# A nanobody against the effector subunit of alkene monooxygenase

One aspartate stood out on the target: it projected from a helix, and the nanobody's CDR2 loop gathered around it with hydrogen bonds from both backbone and side chains. It belonged to the effector subunit of the alkene monooxygenase system of Xanthobacter autotrophicus. Nothing here was measured at the bench; every structure and outcome was computed.

Target sequence: MSNATVDDMDENLVGPVIRAGDLADAVIDAVIADNPGKEVHVIERGDYVRIHTDRDCRLTRASIEQALGRSFVLAAIEAEMSSFKGRMSSSDSEMRWYYKS

Starting nanobody: EVQLVESGGGLVQPGGSLTLSCAASGFTVSHKMMAWYRQAPGKKRELVAGIIGLSSTKYMDSVKGRFTISRDNAKNSVYLQMNSLRAEDTAVYYCARVILWSRRGILVDHWGQGTLVTVSS

The two are predicted to dock like this:
Amino acid sequence: MSNATVDDMDENLVGPVIRAGDLADAVIDAVIADNPGKEVHVIERGDYVRIHTDRDCRLTRASIEQALGRSFVLAAIEAEMSSFKGRMSSSDSEMRWYYKS
Amino acid sequence: EVQLVESGGGLVQPGGSLTLSCAASGFTVSHKMMAWYRQAPGKKRELVAGIIGLSSTKYMDSVKGRFTISRDNAKNSVYLQMNSLRAEDTAVYYCARVILWSRRGILVDHWGQGTLVTVSS
């Protein structure tokens, strides 16, 4: 029973769970940039960080590259992503997690 | 063991500036959500500024444009630059490590001991 358990039970939150480190930090910045008008929820659990928004969480290659200051292959996130909440779609330029209804 | 040690507080005139420092040990600040809180006598402790991700920041409304939170990963430290200080900024300022940042609130798992800032003529 904890505050993190209450926030985890918010059934409308979606997004990735990524190993803590420089990439997770860049993903936080990128998700903030890619989801304007939404509050970004960040929850640390062990060596992983949950990065979630309400119903639709968008992450673009452009925003990650801006945060890192270098080129980046978006698919490389999956090596550090242990799980995600919601459904996921991806392309070369964008990853998206969304609520299923 | 996690430790947060604040420094840089003191007496300053209205309109003046101070830089607060928070030296962290037992973890690296580069991958952690970090915040500054303050508590004036008889008041609840309140969030002043926070930093998450690589460079994303948040400020309470009354300090926006006057205060700047920053992080120096090489020194494992977090800073609060305070400009245009006002009497209502008088408080004990605390460095905090944050483990949950959400629209419902912020959960802190470690606090520093605090550093006193007094703004008076």
């Amino acid at each position: 029973m904890s505050n993190a358990t209450v926030d985890d039970m918010d059934e409308n939150l979606v997004g990735p769970v990524i190993r803590a480190g420089d990439l997770a930090d860049a993903v936080i910045d990128a998700v903030i940039a890619d989801n304007p008008g939404k509050e970004v929820h960040v929850i640390e659990r062990g060596d992983y960080v949950r990065i979630h928004t309400d119903r639709d969480c968008r992450l673009t290659r452009a925003s990650i590259e801006q945060a890192l200051g270098r080129s980046f292959v978006l698919a490389a996130i999956e090596a550090e992503m242990s799980s995600f909440k919601g459904r996921m779609s991806s392309s070369d330029s964008e990853m998206r997690w969304y609520y299923k209804s | 063991e996690v430790q947060l040690v604040e420094s840089g507080g003191g007496l300053v005139q209205p309109g003046g500036s101070l830089t607060l420092s928070c030296a962290a040990s037992g973890f690296t600040v580069s991958h952690k959500m970090m915040a500054w809180y303050r508590q004036a006598p008889g008041k609840k402790r309140e969030l002043v500024a926070g930093i998450i991700g690589l460079s994303s920041t948040k400020y309470m409304d009354s300090v926006k444009g006057r205060f700047t939170i920053s992080r120096d990963n090489a020194k494992n430290s977090v800073y609060l630059q305070m400009n245009s200080l006002r009497a209502e900024d008088t408080a004990v300022y605390y460095c905090a490590r944050v483990i949950l940042w959400s629209r419902r609130g912020i959960l802190v798992d470690h606090w520093g001991q605090g550093t006193l800032v007094t703004v008076s003529s």

Numbering ran sequentially along each chain, with no antibody scheme. That aspartate was target D29. Nearby, the binder's CDR1 reached from the same helix to a strand, where CDR3 paired with the backbone of target V42 and E44. Each candidate was made from the working design, the best so far, and all mutations were in the binder.

## M33→F/R103→L

The candidate M33→F/R103→L was predicted to be neutral and was not kept. In CDR1, the new ring stayed against target V42 and traded E44 for the more hydrophobic I43 and V49. In CDR3, leucine lost touch with target H41, while its backbone hydrogen-bonded to target E39. The rearranged contacts brought no net gain.

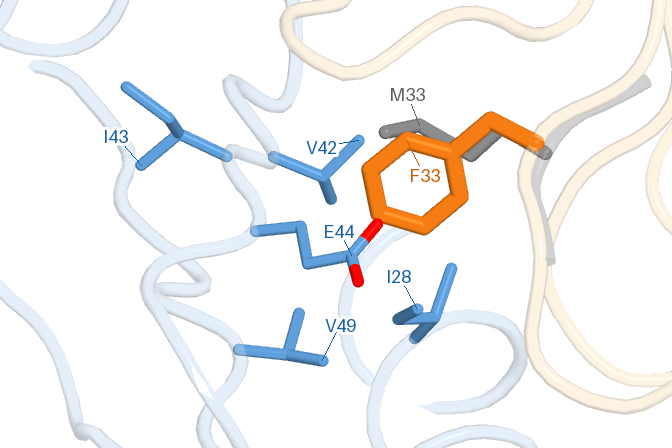
M33→F is shown near target V42, I43, E44 and V49, with the old side chain gray, the new one orange and target residues blue. Here and below, any dashes link polar atoms that lie close in one sampled model; only those that persist from model to model count as bonds in the text.

## H31→N

With H31→N, computed binding went down sharply. The CDR1 histidine had rested against target G21 and D22 and hydrogen-bonded to D25. Asparagine still met target G21 and bonded to the D22 backbone, but lost D25. The ring's reach and shape probably suited the start of this helix better, and histidine stayed.

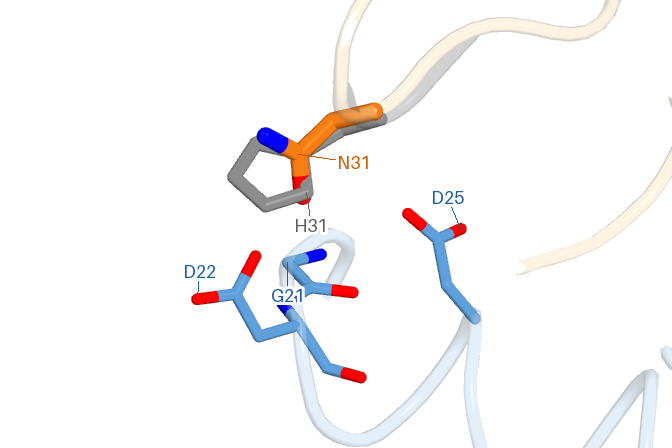
H31→N is shown beside target G21, D22 and D25.

## G53→S

G53→S scored far below the working design and was dropped. This CDR2 glycine had only grazed target D25, I28 and D29, and with serine the binder could not be placed reliably. There may have been no room for a side chain, or the loop may have needed glycine's backbone freedom.

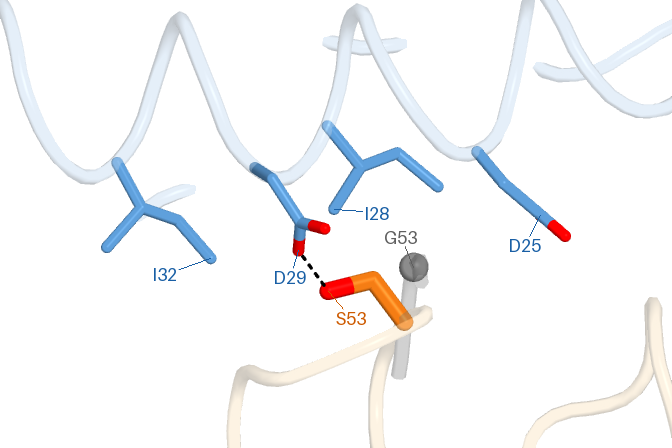
G53→S is shown with target D25, I28, D29 and I32.

## L54→F/I99→R

L54→F/I99→R was predicted to improve binding and became the working design. In CDR2, phenylalanine preserved leucine's contacts with target D25, A26, D29 and A67, and its broader surface also reached D22. In CDR3, arginine kept the backbone pairing with target E44. Elsewhere, binder R104 gained a salt bridge to target D10. This candidate alone could not divide the credit between the mutations.

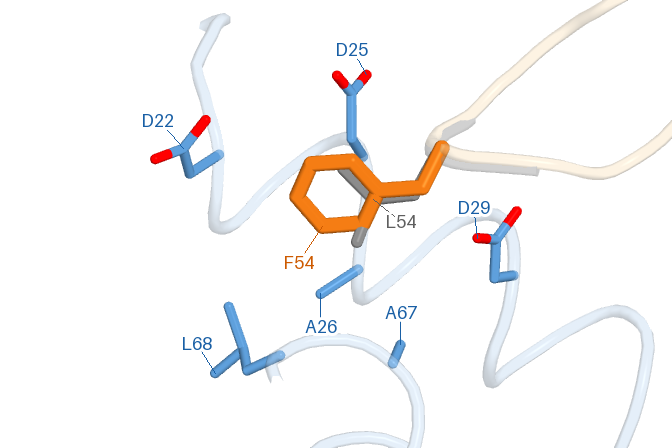
L54→F is shown among target D22, D25, A26, D29 and A67.

## M33→F/S102→N

M33→F/S102→N ranked lower and was set aside. The ring lay against target V42 and E44, and the CDR3 asparagine added a hydrogen bond to target H41. However, salt bridges from binder K58 to target E39 and from binder R103 to target D10 disappeared, perhaps outweighing the local gains.

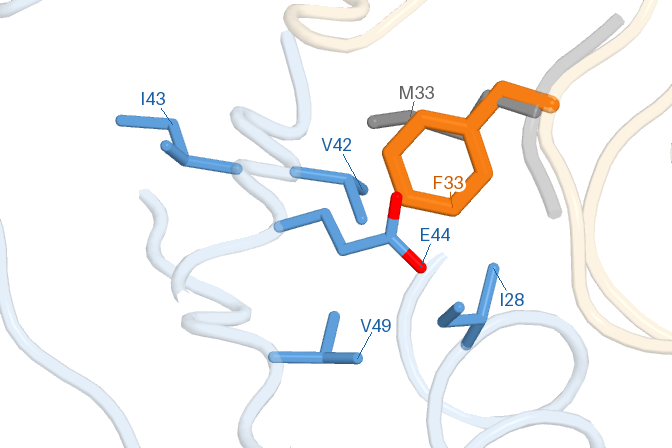
M33→F is shown with target V42, I43, E44 and V49.

## K32→R/F54→E

K32→R/F54→E was predicted to be strongly deleterious and was discarded. Before, K32 in CDR1 had formed a salt bridge with target E44, and binder F54 had covered the helix; afterward, no dependable arrangement emerged. Glutamate could have been repelled by target D22, D25 and D29, although the arginine may have contributed too.

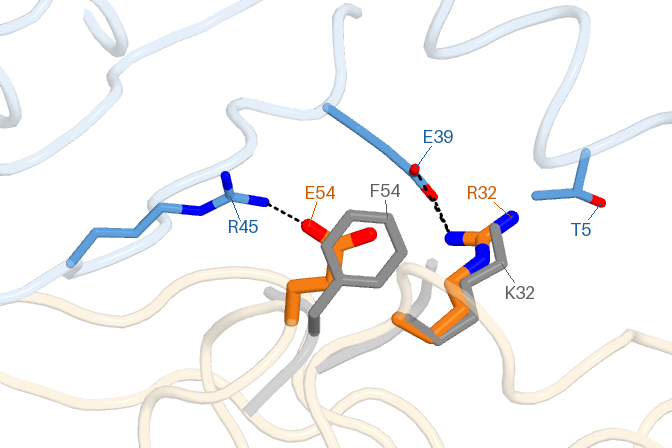
K32→R/F54→E is shown with target T5, E39 and R45, the old binder overlaid on the new pose.

## V98→I

V98→I left computed binding essentially unchanged, so valine stayed. This CDR3 residue had made no lasting contact, and isoleucine merely brushed target E44. An extra methylene apparently offered little at the margin of the interface.

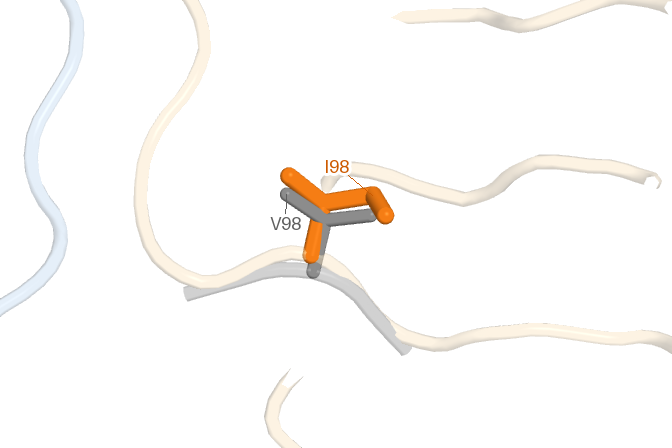
V98→I is shown with no target residue close enough to draw.

## K58→Y/S102→L

K58→Y/S102→L scored about level with the working design and was not adopted. Where serine had touched target H41, leucine also reached A4, D7 and I43. Tyrosine in CDR2, meanwhile, gave up lysine's salt bridge to target E39. The effects may have cancelled, or both may have been small.

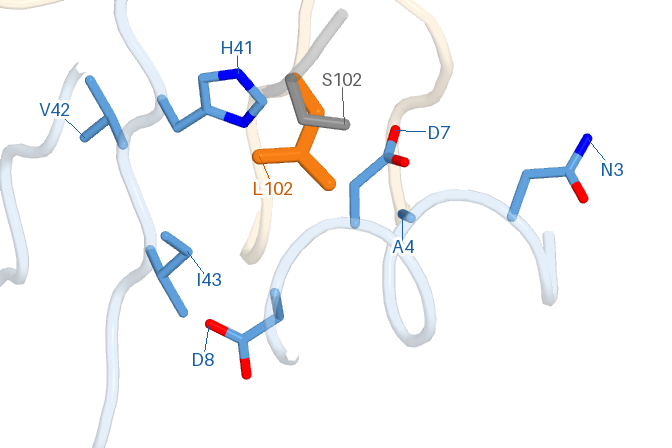
S102→L is shown near target A4, D7, H41 and I43.

## F54→L/L100→D

For F54→L/L100→D the prediction was neutral, and the working design stood. Leucine lost the ring's contact with target D22, and binder H31 lost its side-chain bond to target D25. In CDR3, aspartate stayed against target I43 and formed a salt bridge with R45, though it also approached the like-charged target D7. A gain at one position could have masked a loss at the other.

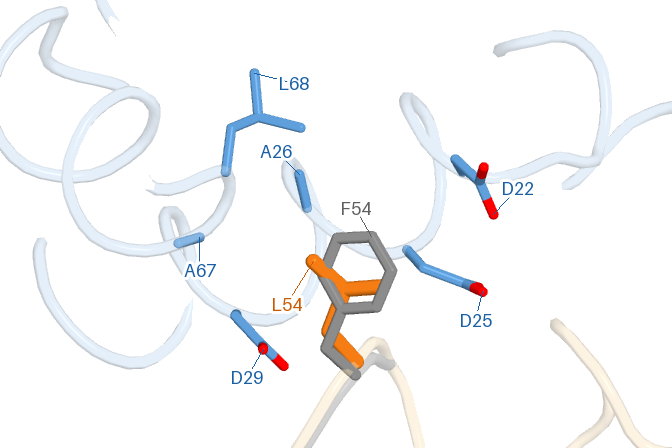
F54→L is shown beside target D22, D25, A26 and A67.

## F54→R/R99→Y/R103→K

F54→R/R99→Y/R103→K ranked about the same and was not carried forward. Arginine at 54 lost the ring's contact with target A26 but paired with D22, a reasonable match for an acidic helix. Tyrosine preserved the backbone bond to target E44, while lysine lacked its predecessor's salt bridge to target D10.

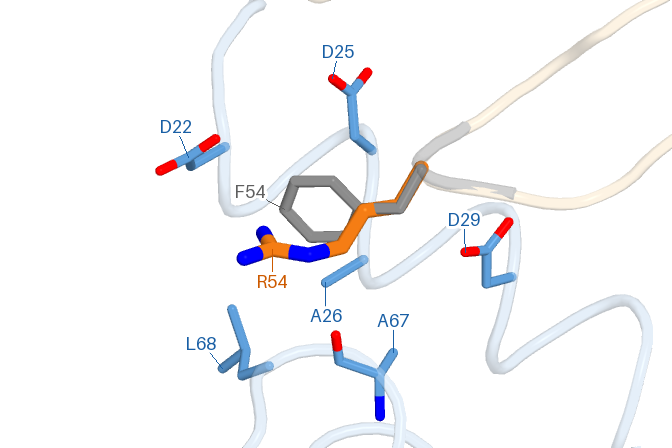
F54→R is shown among target D22, D25, D29, A67 and L68.

## G53→Y/S56→K/R104→S

G53→Y/S56→K/R104→S was predicted to impair binding severely and was rejected. Binder S56 had hydrogen-bonded to target D29, and binder R104 had paired with target D10; the new complex was too uncertain to read. Since serine alone had been costly at 53, tyrosine there was a plausible cause, though not an isolated one.

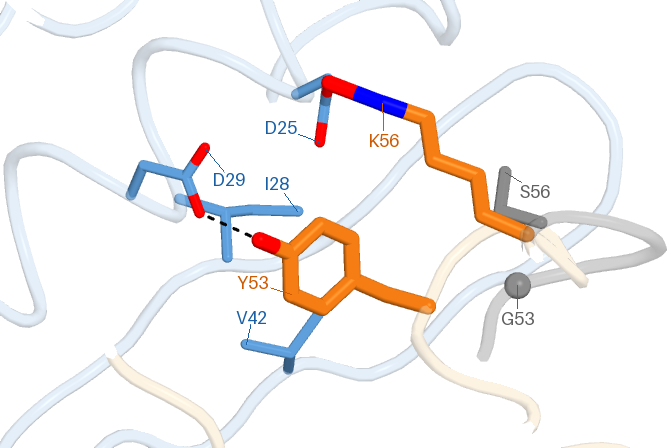
G53→Y/S56→K is shown with target D25, I28, D29 and V42, the old binder overlaid on the new pose.

## L100→D

With L100→D alone, computed binding went up, giving a new working design. Aspartate retained leucine's contact with target I43 and added the salt bridge to target R45, suggesting that negative charge suited this spot. The earlier neutral candidate had differed from this one only by leucine at 54, so the comparison also favored phenylalanine there.

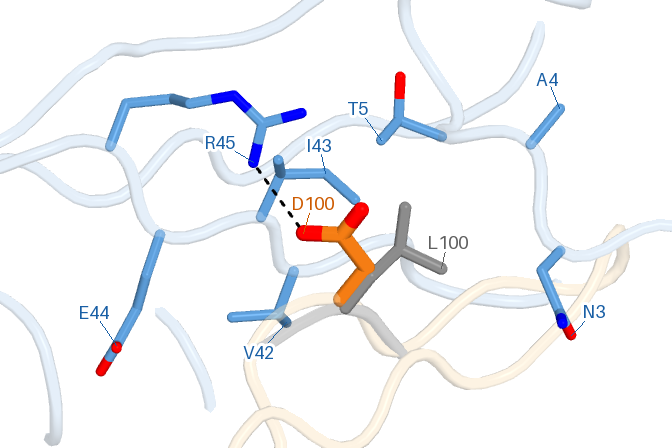
L100→D is shown near target I43, E44 and R45.

## M33→F/K58→N/D100→E

M33→F/K58→N/D100→E scored slightly above the working design and replaced it. Phenylalanine exchanged methionine's contact with target E44 for I43 and V49 while keeping V42. Asparagine gave up a marginal contact with target E39. Glutamate remained on target I43, without the bridge to R45. Better hydrophobic packing may have helped, but M33→F had also appeared in neutral and lower-ranked candidates, and no single mutation could claim this small gain.

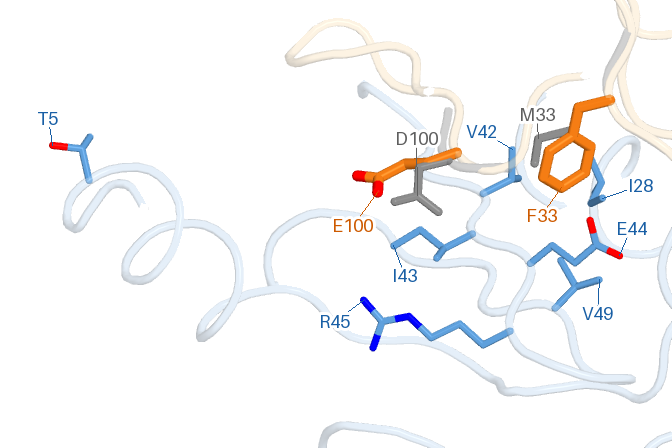
M33→F/D100→E is shown with target V42, I43, R45 and V49.

## E100→L

E100→L ranked far lower, and glutamate was retained. Both side chains touched target I43, so direct contacts did not explain the size of the drop. Elsewhere, binder R104 lost its salt bridge to target D10. The acid may have helped position CDR3 or attracted target R45 from a distance, consistent with aspartate's earlier advantage over leucine.

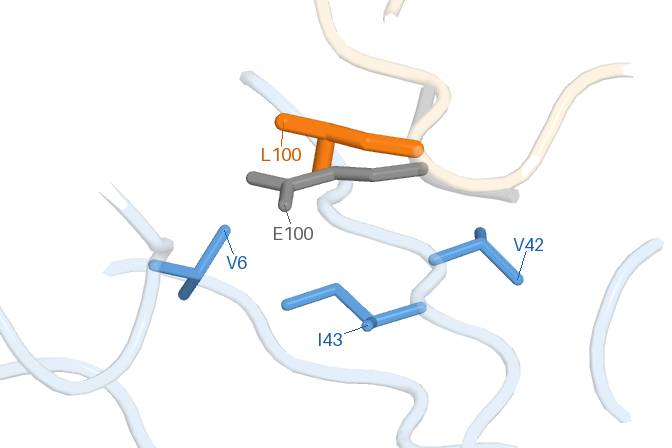
E100→L is shown beside target V6, V42 and I43.

## H31→K/S55→R/R104→V

After H31→K/S55→R/R104→V, computed binding went down steeply, and the candidate was dropped. Lysine lost histidine's hold on target G21, D22 and D25, and valine could not replace the salt bridge to target D10. Arginine at 55 kept the backbone bond to target D29 and added a bond to A67. The loss at 31 echoed H31→N, although any of these mutations could have contributed.

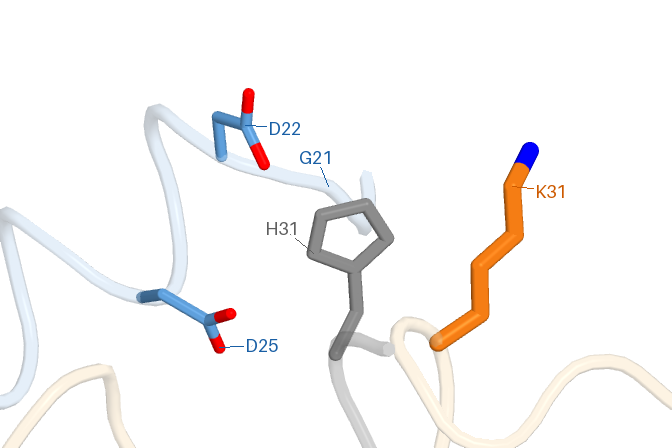
H31→K is shown with target G21, D22 and D25.

## F54→R/R104→G

F54→R/R104→G scored below the working design and was not kept. Arginine preserved most of the ring's contacts but did not reach target D22 this time, and glycine forfeited the salt bridge to target D10. Because F54→R had been tolerated in another combination, suspicion fell on the loss of binder R104, without proof.

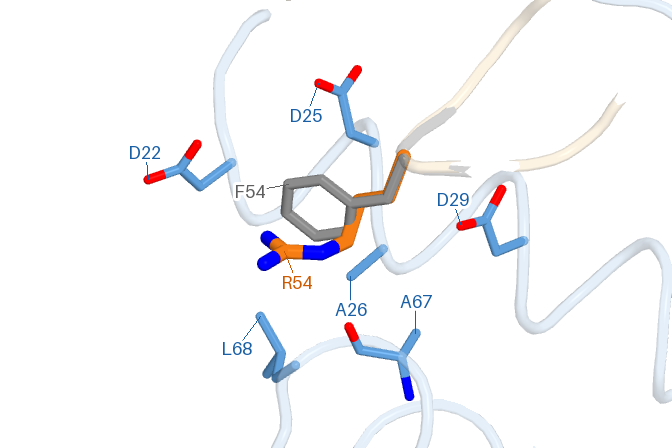
F54→R is shown near target D22, D25, A26, D29 and A67.

## R99→I/R103→G/L107→G

R99→I/R103→G/L107→G was predicted to be neutral, leaving the working design in place. Isoleucine maintained the backbone bond to target E44. Binder R103 had only skimmed target E39, and glycine there made backbone bonds to target E39 and H41. Position 107 had no persistent contact before or after. These CDR3 side chains seemed to contribute little.

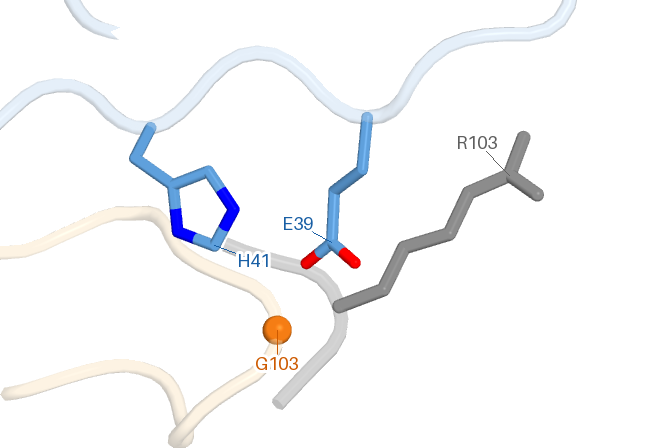
R103→G is shown beside target E39 and H41.

## The resulting design and what the target favored

The best design overall carried M33→F/L54→F/K58→N/I99→R/L100→E. It ranked far higher than the starting nanobody, and its interface was predicted with confidence.

Final sequence: EVQLVESGGGLVQPGGSLTLSCAASGFTVSHKFMAWYRQAPGKKRELVAGIIGFSSTNYMDSVKGRFTISRDNAKNSVYLQMNSLRAEDTAVYYCARVREWSRRGILVDHWGQGTLVTVSS

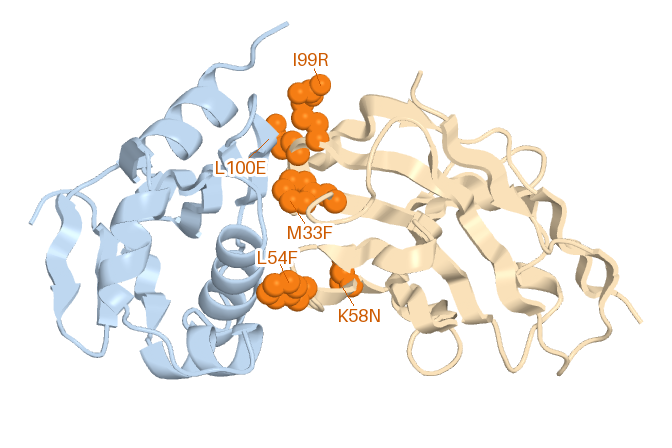
The whole final complex is shown with the target pale blue, the binder pale orange and side chains that differ from the start as orange spheres.

Along the target's acidic helix, the predictions favored a binder with histidine at 31 to meet target D25, glycine at 53, and phenylalanine over leucine at 54. Target D29 was held by the CDR2 backbone and binder S56, while binder I52 covered the hydrophobic target I28 and I32.

Along the strand, they favored an acidic side chain at binder position 100, near target I43 and R45. Binder positions 99 and 101 paired with the strand through their backbones, and 99 accepted varied side chains in combination. Binder K32 and R104 supplied positive partners for target E44 and D10, and binder F33 supplied hydrophobic contact, though none was tested alone.

The predictions argued most directly against a side chain at binder position 53, asparagine in place of H31, and leucine at 100. Less directly, they favored keeping negative charge away from position 54 and leaving arginine at 104.